# Mutating a nanobody against adenosylmethionine decarboxylase

How do you cover a patch of protein that mixes oily rings with polar and charged groups? This site on adenosylmethionine decarboxylase from Chloroflexota is mostly β-strand, with phenylalanines and tyrosines among histidines, arginines and acids. A binder must bury nonpolar surface without leaving polar groups stranded away from water.

Each trial mutates the running best, initially the starting nanobody. All structures, and all verdicts on binding, come from computation rather than measurement.

Target: MHLIIDGYGSNSEIMQDEDFIYQLLDSYPSRIGMAKISAPFVLRYTGSKIEEWGISGFIFIAESHISIHTFAERSYVNIDVFSCRDFDAEQATKYFKDKFQLTRLKNRLITRDWKTTDLAEANEVPQLHLV

Starting nanobody: ELQLVESGGGLVQAGGSLTVSCAASGRSISDFIMGWSRQAPGKERELVAVISNDGRSKYADTVKGRFTISRDNAKNTLYLQMNSLKPEDTAMYYCAAFDPESGGEFYWGQGTQVTVSG

Folding the sequences together gives this model.
């Protein structure tokens, strides 16, 4: 399963909070019954324009990953939950909506082919709802 | 479309050093967060280093102090300098690129093998 959430919130301060992003990535895998491989990687991201500035965070879990990228100046967050195992996508969406205080979001559940050892989980047809 | 091709892998003695490279084509890496992951036989793929578009880097504890990630946006190339190599560093090393503005766009190369003997 590959859940993508594009969300907009009213609280840009949490979108600039590296510790908040770190703790969220560190705690979430256990809520969906997944084991962490490593600690989260969280770093500040800058672009050529201030609206491209934000925080990127990543955590790898067994056969899967979670990434979070915020653009505080746009009050925008992108969340990617990629798992070779099933998880409750509706519950995941609600969790991140509440944590980031999102007022608007779009989510997509898609399947993607991976190279080499990641292909054992087989192909699924992408499900695009709001592209 | 962004394409990533790793090179520079090989056989090296424990305690030695090696630099692997990732040549990007099709798109500029200047707006991507770049990284290196690795996968040893029978183990999960793990992210070992990441670098932001402005050069800030983070490392896994297992490689911190020994590995250095760097990028050259003008050459569209990512590097991993690996020092004080251990047999446990033996793995296929993959270049990765993440576009923060396009959720779910995660690009991987095909990998380069690093083998540490002794």
């Amino acid at each position: 399963m590959h859940l993508i959430i594009d969300g907009y919130g009213s609280n840009s301060e949490i979108m600039q909070d590296e510790d908040f992003i770190y703790q969220l990535l560190d705690s979430y895998p256990s809520r969906i019954g997944m084991a962490k491989i490593s600690a989260p990687f969280v770093l500040r991201y800058t672009g050529s324009k201030i609206e491209e500035w934000g925080i990127s965070g990543f955590i790898f879990i067994a056969e899967s990953h979670i990434s979070i990228h915020t653009f505080a100046e746009r009050s925008y967050v992108n969340i990617d939950v990629f798992s070779c195992r099933d998880f409750d996508a509706e519950q995941a969406t609600k969790y991140f909506k509440d944590k980031f205080q999102l007022t608007r979001l779009k989510n997509r559940l898609i399947t993607r082919d991976w190279k080499t050892t990641d292909l054992a989980e087989a192909n699924e047809v992408p499900q695009l709802h709001l592209v | 479309e962004l394409q990533l091709v790793e090179s520079g892998g090989g056989l090296v003695q424990a305690g030695g050093s090696l630099t692997v490279s990732c040549a990007a084509s099709g798109r500029s890496i200047s707006d991507f967060i770049m990284g290196w992951s690795r996968q040893a036989p029978g183990k999960e793929r793990e992210l070992v280093a990441v670098i932001s578009n402005d050069g800030r880097s983070k490392y896994a504890d297992t490689v911190k102090g020994r590995f250095t990630i760097s990028r050259d946006n003008a050459k569209n190339t990512l590097y991993l300098q690996m020092n004080s190599l251990k047999p446990e560093d033996t793995a296929m090393y993959y270049c990765a690129a993440f576009d923060p503005e396009s959720g779910g766009e995660f690009y991987w190369g095909q990998g380069t093998q690093v083998t540490v003997s002794g």

Numbering is sequential along each chain, and CDR1 to CDR3 are the nanobody's binding loops.

## Trial 1: phenylalanine 106 to arginine

Q: Phe106 in CDR3 rests against target Phe58. Can arginine take its place?

A: The mutation is predicted to be harmful, and no reliable pose emerges. A long, charged side chain may suit this aromatic neighbourhood poorly.

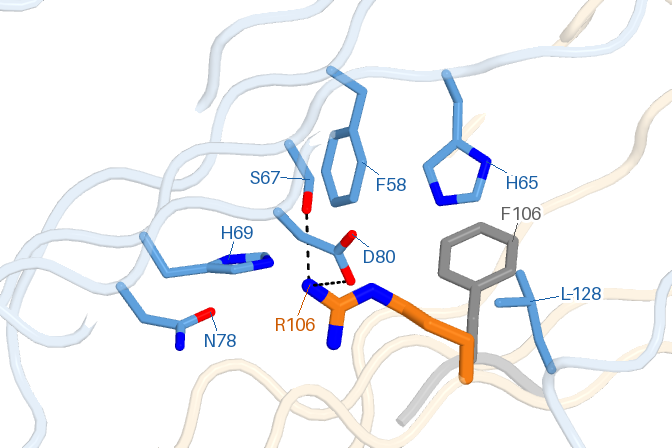
Phenylalanine 106 (gray) to arginine (orange), with target residues including Phe58 and His65 in blue. In every panel, a dashed line is a polar contact in that particular model; the description keeps to bonds found in a majority of the models.

## Trial 2: glutamate 101 to aspartate, phenylalanine 106 to tyrosine

Q: In CDR3, Glu101 touches target Phe71 and salt-bridges target Arg74, while Phe106 meets target Phe58. What do two conservative mutations do?

A: Predicted binding is reduced. The pose is uncertain, so contacts cannot tell us which mutation matters.

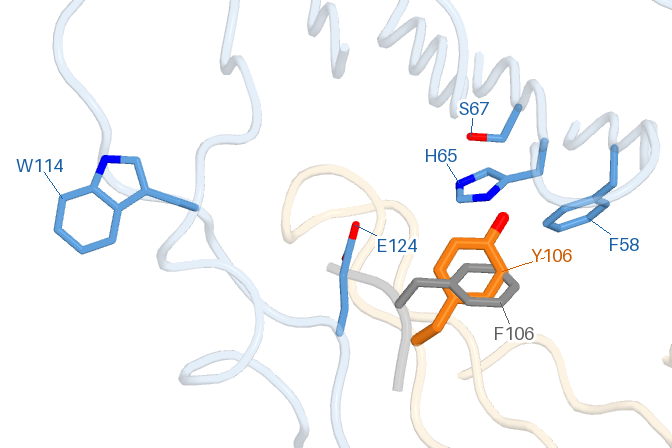
Phenylalanine 106 to tyrosine, with target Phe58 and His65.

## Trial 3: valine 50 to tryptophan, glycine 103 to methionine

Q: Val50 in CDR2 sits against target Phe41 and Leu43, and Gly103 in CDR3 grazes target Ile4 and Asn78. What if both grow?

A: The predicted effect is strongly negative, with no dependable pose. Crowding at either position is plausible.

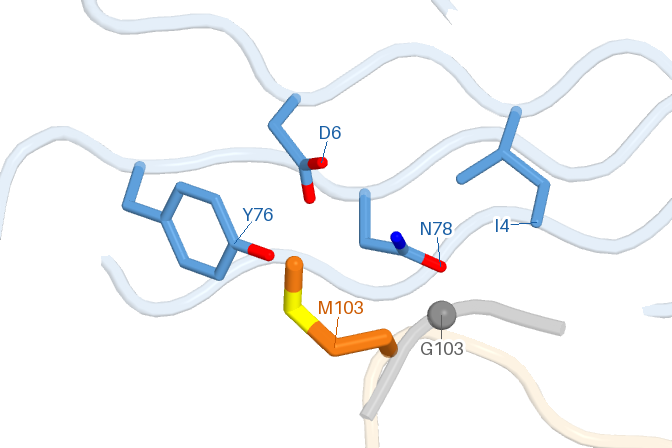
Glycine 103 to methionine, with target Ile4 and Asn78.

## Trial 4: serine 52 to phenylalanine

Q: Ser52 in CDR2 only brushes target Leu43 and Arg44. How does a ring fare here?

A: By the model, this variant is far less likely to bind and cannot be placed reliably. The light contact may conceal a tight space.

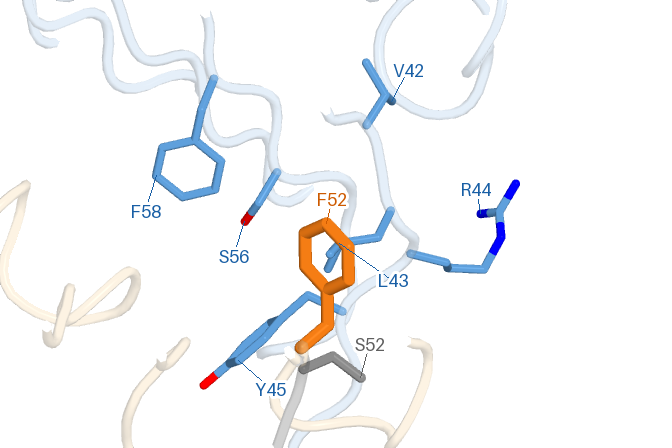
Serine 52 to phenylalanine, laid onto the earlier pose, with target Leu43 and Arg44.

## Trial 5: aspartate 54 to histidine, glycine 103 to glutamine

Q: Asp54 in CDR2 hydrogen-bonds to target Thr46, and Gly103 skims target Ile4 and Asn78. What about larger polar residues?

A: Together they are predicted to be severely deleterious. Without a trustworthy pose, the cause stays open.

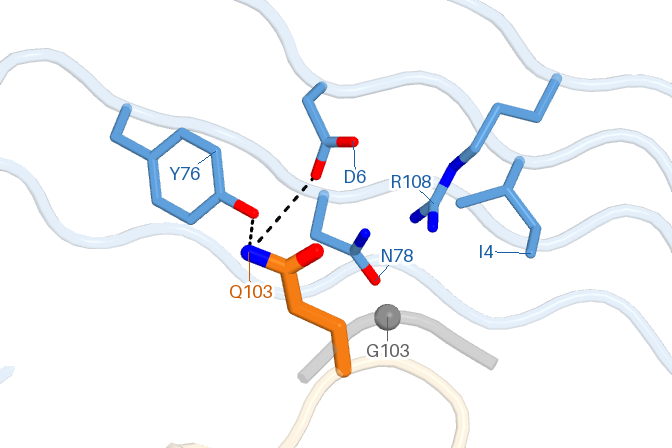
Glycine 103 to glutamine, with target Ile4 and Asn78.

## Trial 6: glutamate 101 to leucine

Q: Glu101 contacts target Phe71 and Arg74, but also lies near the like charge of target Glu52. What happens with an uncharged leucine?

A: Predicted binding is improved, making this the running best. The pose shifts: Leu101 lies against target Tyr45, Glu52 and Phe71, and nanobody Phe106 reaches target Phe60. Less repulsion and more nonpolar contact probably outweigh the lost salt bridge.

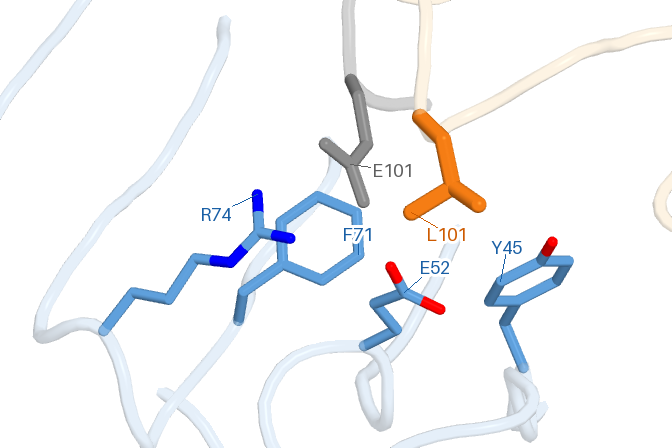
Glutamate 101 to leucine, with target Tyr45, Glu52, Phe71 and Arg74.

## Trial 7: serine 52 to aspartate, phenylalanine 98 to proline

Q: Ser52 lightly touches target Leu43 and Arg44, and Phe98 in CDR3 leans on target Phe58. How do an acid and a proline compare?

A: Predicted binding is sharply reduced, and the pose is unresolved. Proline could distort CDR3, or aspartate could be costly to bury.

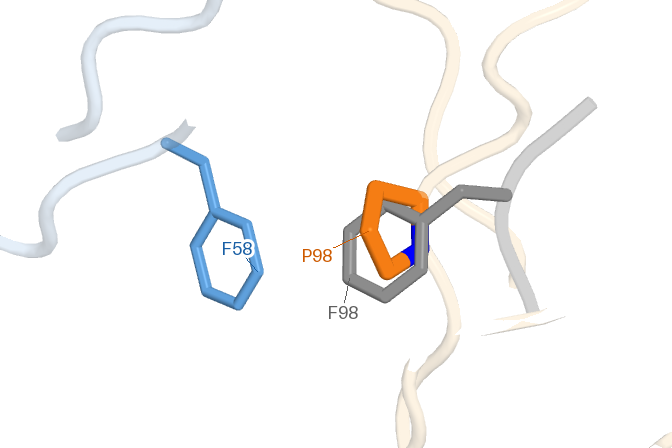
Phenylalanine 98 to proline, with target Phe58.

## Trial 8: lysine 58 to isoleucine, glycine 103 to tyrosine

Q: Lys58 in CDR2 lies across target Phe41 and Leu43, while Gly103 just reaches target Asn78. What does more hydrophobic surface bring?

A: The predicted effect is negative. Ile58 keeps both contacts and adds packing against target Val42, Tyr103 meets target Arg108, and nanobody Ser52 settles against target Leu43. These gains do not explain the result.

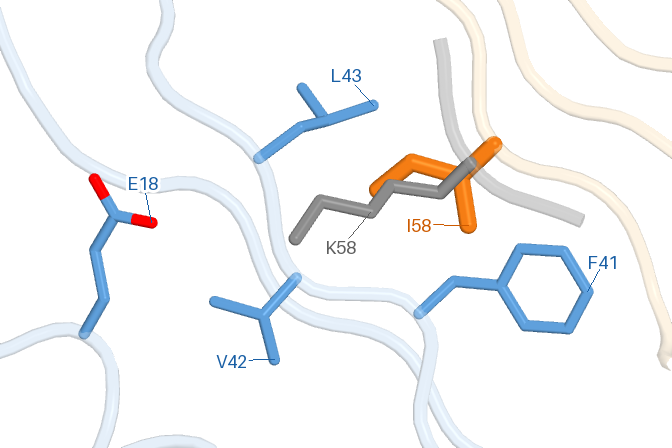
Lysine 58 to isoleucine, with target Phe41, Val42 and Leu43.

## Trial 9: aspartate 54 to glutamate

Q: Asp54 touches and hydrogen-bonds to target Thr46. Does a longer acid matter?

A: It is predicted to be deleterious. Glu54 keeps both interactions, but nanobody Leu101 loses target Tyr45, and nanobody Phe106 loses target Phe60. The extra length may nudge the whole interface.

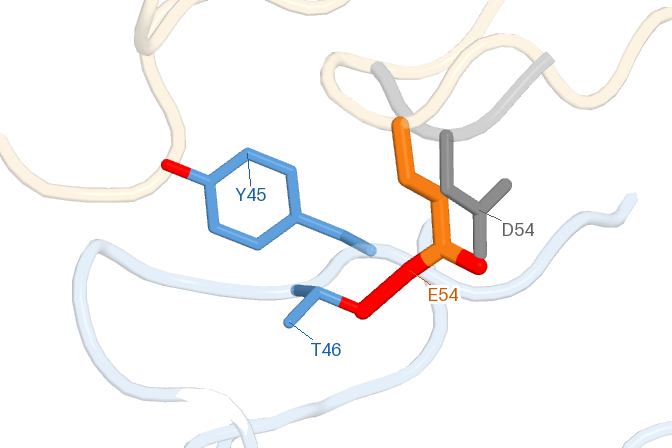
Aspartate 54 to glutamate, with target Tyr45 and Thr46.

## Trial 10: valine 50 to alanine, aspartate 54 to glutamate

Q: Val50 spans target Phe41 and Leu43, and Asp54 bonds to target Thr46. What if one shrinks as the other lengthens?

A: The model finds binding less likely. Glu54 still holds target Thr46, but Ala50 and nanobody Ile33 both lose target Leu43. Since glutamate alone is already unfavorable, alanine's share is unclear.

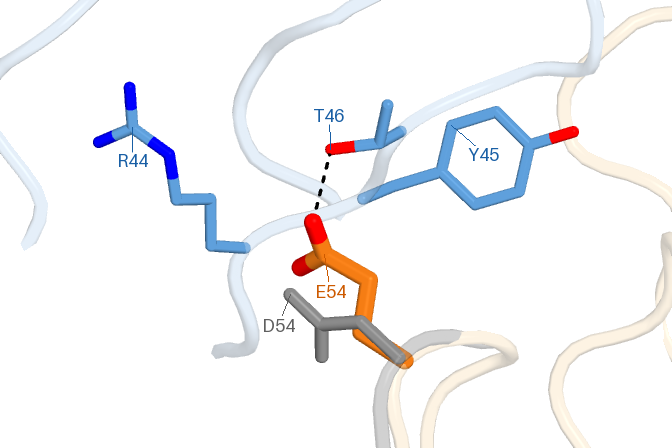
Aspartate 54 to glutamate, with target Arg44, Tyr45 and Thr46.

## Trial 11: serine 52 to tryptophan

Q: Ser52 sits at the fringe of target Leu43 and Arg44. What does tryptophan do there?

A: It is predicted to be very harmful, leaving no credible pose. As with phenylalanine, size is the likely obstacle.

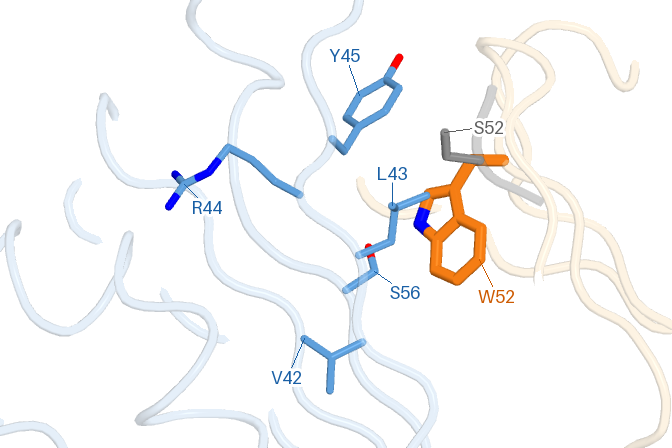
Serine 52 to tryptophan, with target Leu43 and Arg44.

## Trial 12: aspartate 54 to leucine

Q: Asp54 hydrogen-bonds to target Thr46. Can a similarly branched hydrocarbon stand in?

A: Predicted binding is reduced. Leu54 touches target Thr46 without the hydrogen bond. Alongside the glutamate result, this suggests that both polarity and length matter.

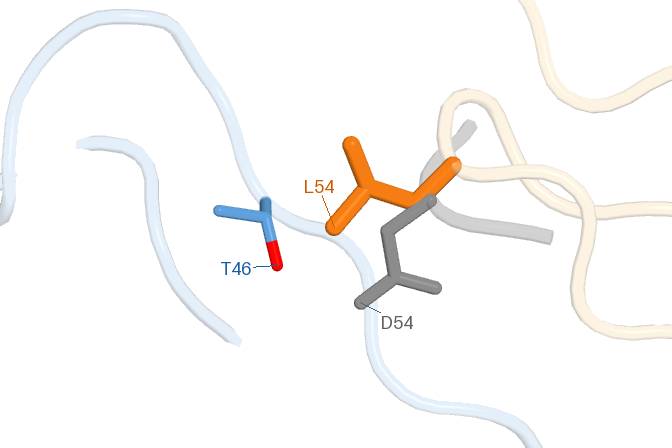
Aspartate 54 to leucine, with target Thr46.

## Trial 13: serine 52 to tyrosine

Q: Ser52 makes glancing contact with target Leu43 and Arg44. What about a ring that retains a hydroxyl?

A: A strongly negative effect is predicted, with no settled pose. The hydroxyl apparently cannot compensate for the bulk.

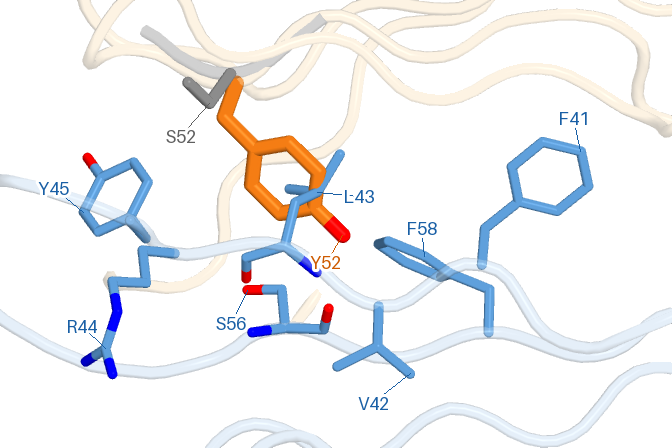
Serine 52 to tyrosine, laid onto the earlier pose, with target Leu43 and Arg44.

## Trial 14: arginine 56 to tryptophan, glycine 103 to aspartate

Q: Arg56 in CDR2 sits near the like charge of target Arg44, and Gly103 grazes target Asn78. What follows from changing the charges?

A: The pair is predicted to be harmful. Trp56 scarcely reaches target Leu43, while Asp103 salt-bridges target Arg108 but approaches target Asp6. One repulsion may simply replace another.

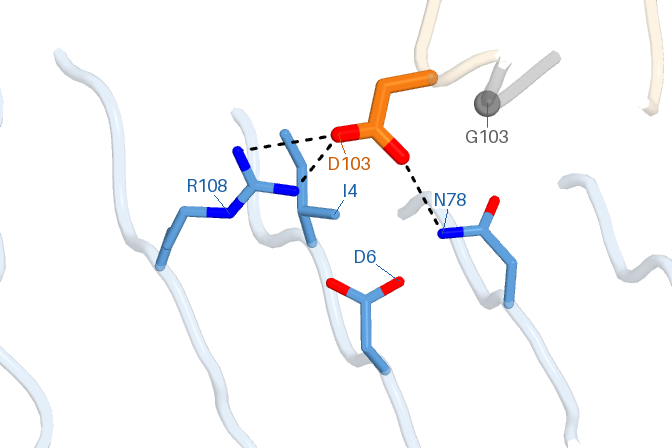
Glycine 103 to aspartate, with target Asp6, Asn78 and Arg108.

## Trial 15: phenylalanine 98 to tryptophan, phenylalanine 106 to glutamine

Q: Phe98 contacts target Phe58, and Phe106 contacts target Phe58, Phe60 and His65. What if one ring grows and the other becomes an amide?

A: The pair is predicted to be beneficial and joins Leu101 in the running best. Trp98 stays on target Phe58, and Gln106 hydrogen-bonds to target His65. Nanobody Pro100 gains target Phe71, and the backbone of nanobody Gly103 bonds to target Asn78. The new hydrogen bonds may help, though neither mutation can be credited alone.

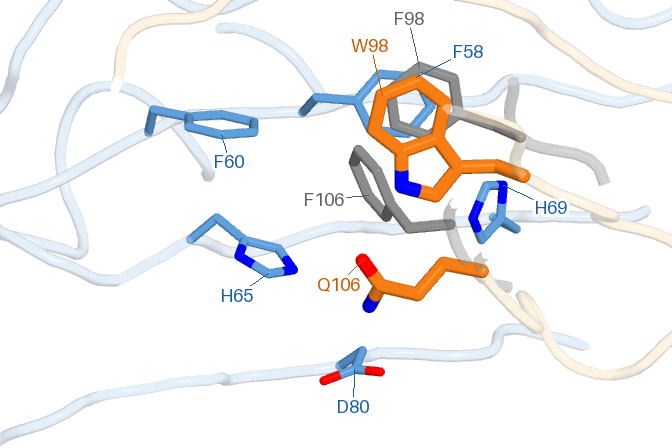
Phenylalanine 98 to tryptophan and phenylalanine 106 to glutamine, with target Phe58, Phe60 and His65.

## Trial 16: isoleucine 33 to phenylalanine

Q: Ile33 in CDR1 nestles among target Leu43, Tyr45 and Phe58. Does a ring suit these neighbours?

A: Binding is much less likely by the model, and no convincing pose appears. The rigid ring probably overfills isoleucine's space.

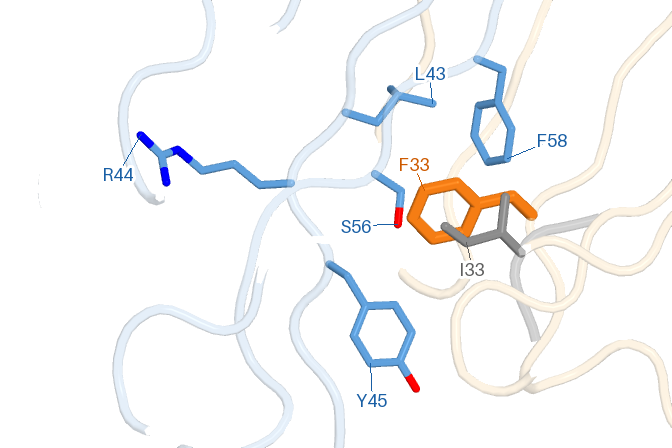
Isoleucine 33 to phenylalanine, with target Leu43, Tyr45 and Phe58.

## The final design

The best design comes from trial 15 and carries phenylalanine 98 to tryptophan, glutamate 101 to leucine and phenylalanine 106 to glutamine. Predicted binding is greatly improved over the start, with moderate confidence in the interface.

Final nanobody: ELQLVESGGGLVQAGGSLTVSCAASGRSISDFIMGWSRQAPGKERELVAVISNDGRSKYADTVKGRFTISRDNAKNTLYLQMNSLKPEDTAMYYCAAWDPLSGGEQYWGQGTQVTVSG

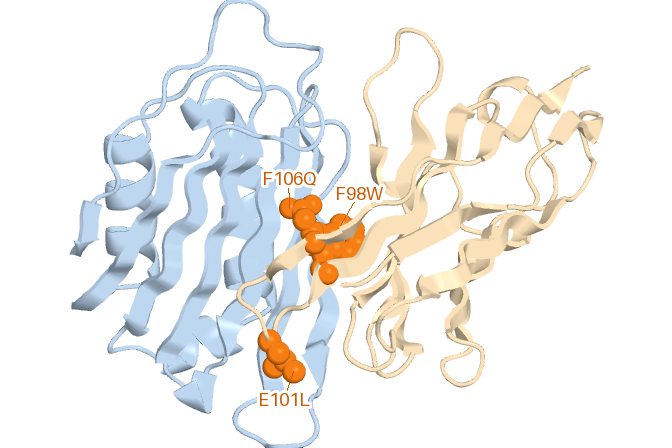
The final complex, with the target pale blue, the nanobody pale orange and the mutated side chains as orange spheres.

## What this target wants

The predictions favor closely fitted nonpolar contact. Nanobody Ile33, Leu47, Val50, Trp98, Pro100, Leu101 and Trp108, helped by the long side chain of Lys58, cover target Phe41, Leu43, Tyr45, Phe58, Phe60 and Phe71.

They also favor well-placed polar groups: a short acid at nanobody position 54 for target Thr46 and, at least alongside Trp98, an amide at 106 for target His65.

On the nanobody, the predictions argue against rings at 33 and 52, arginine at 106, glutamate or leucine at 54, and an acid at 101 near target Glu52. Keeping nanobody Gly103 looks prudent, although its replacements are never tested alone.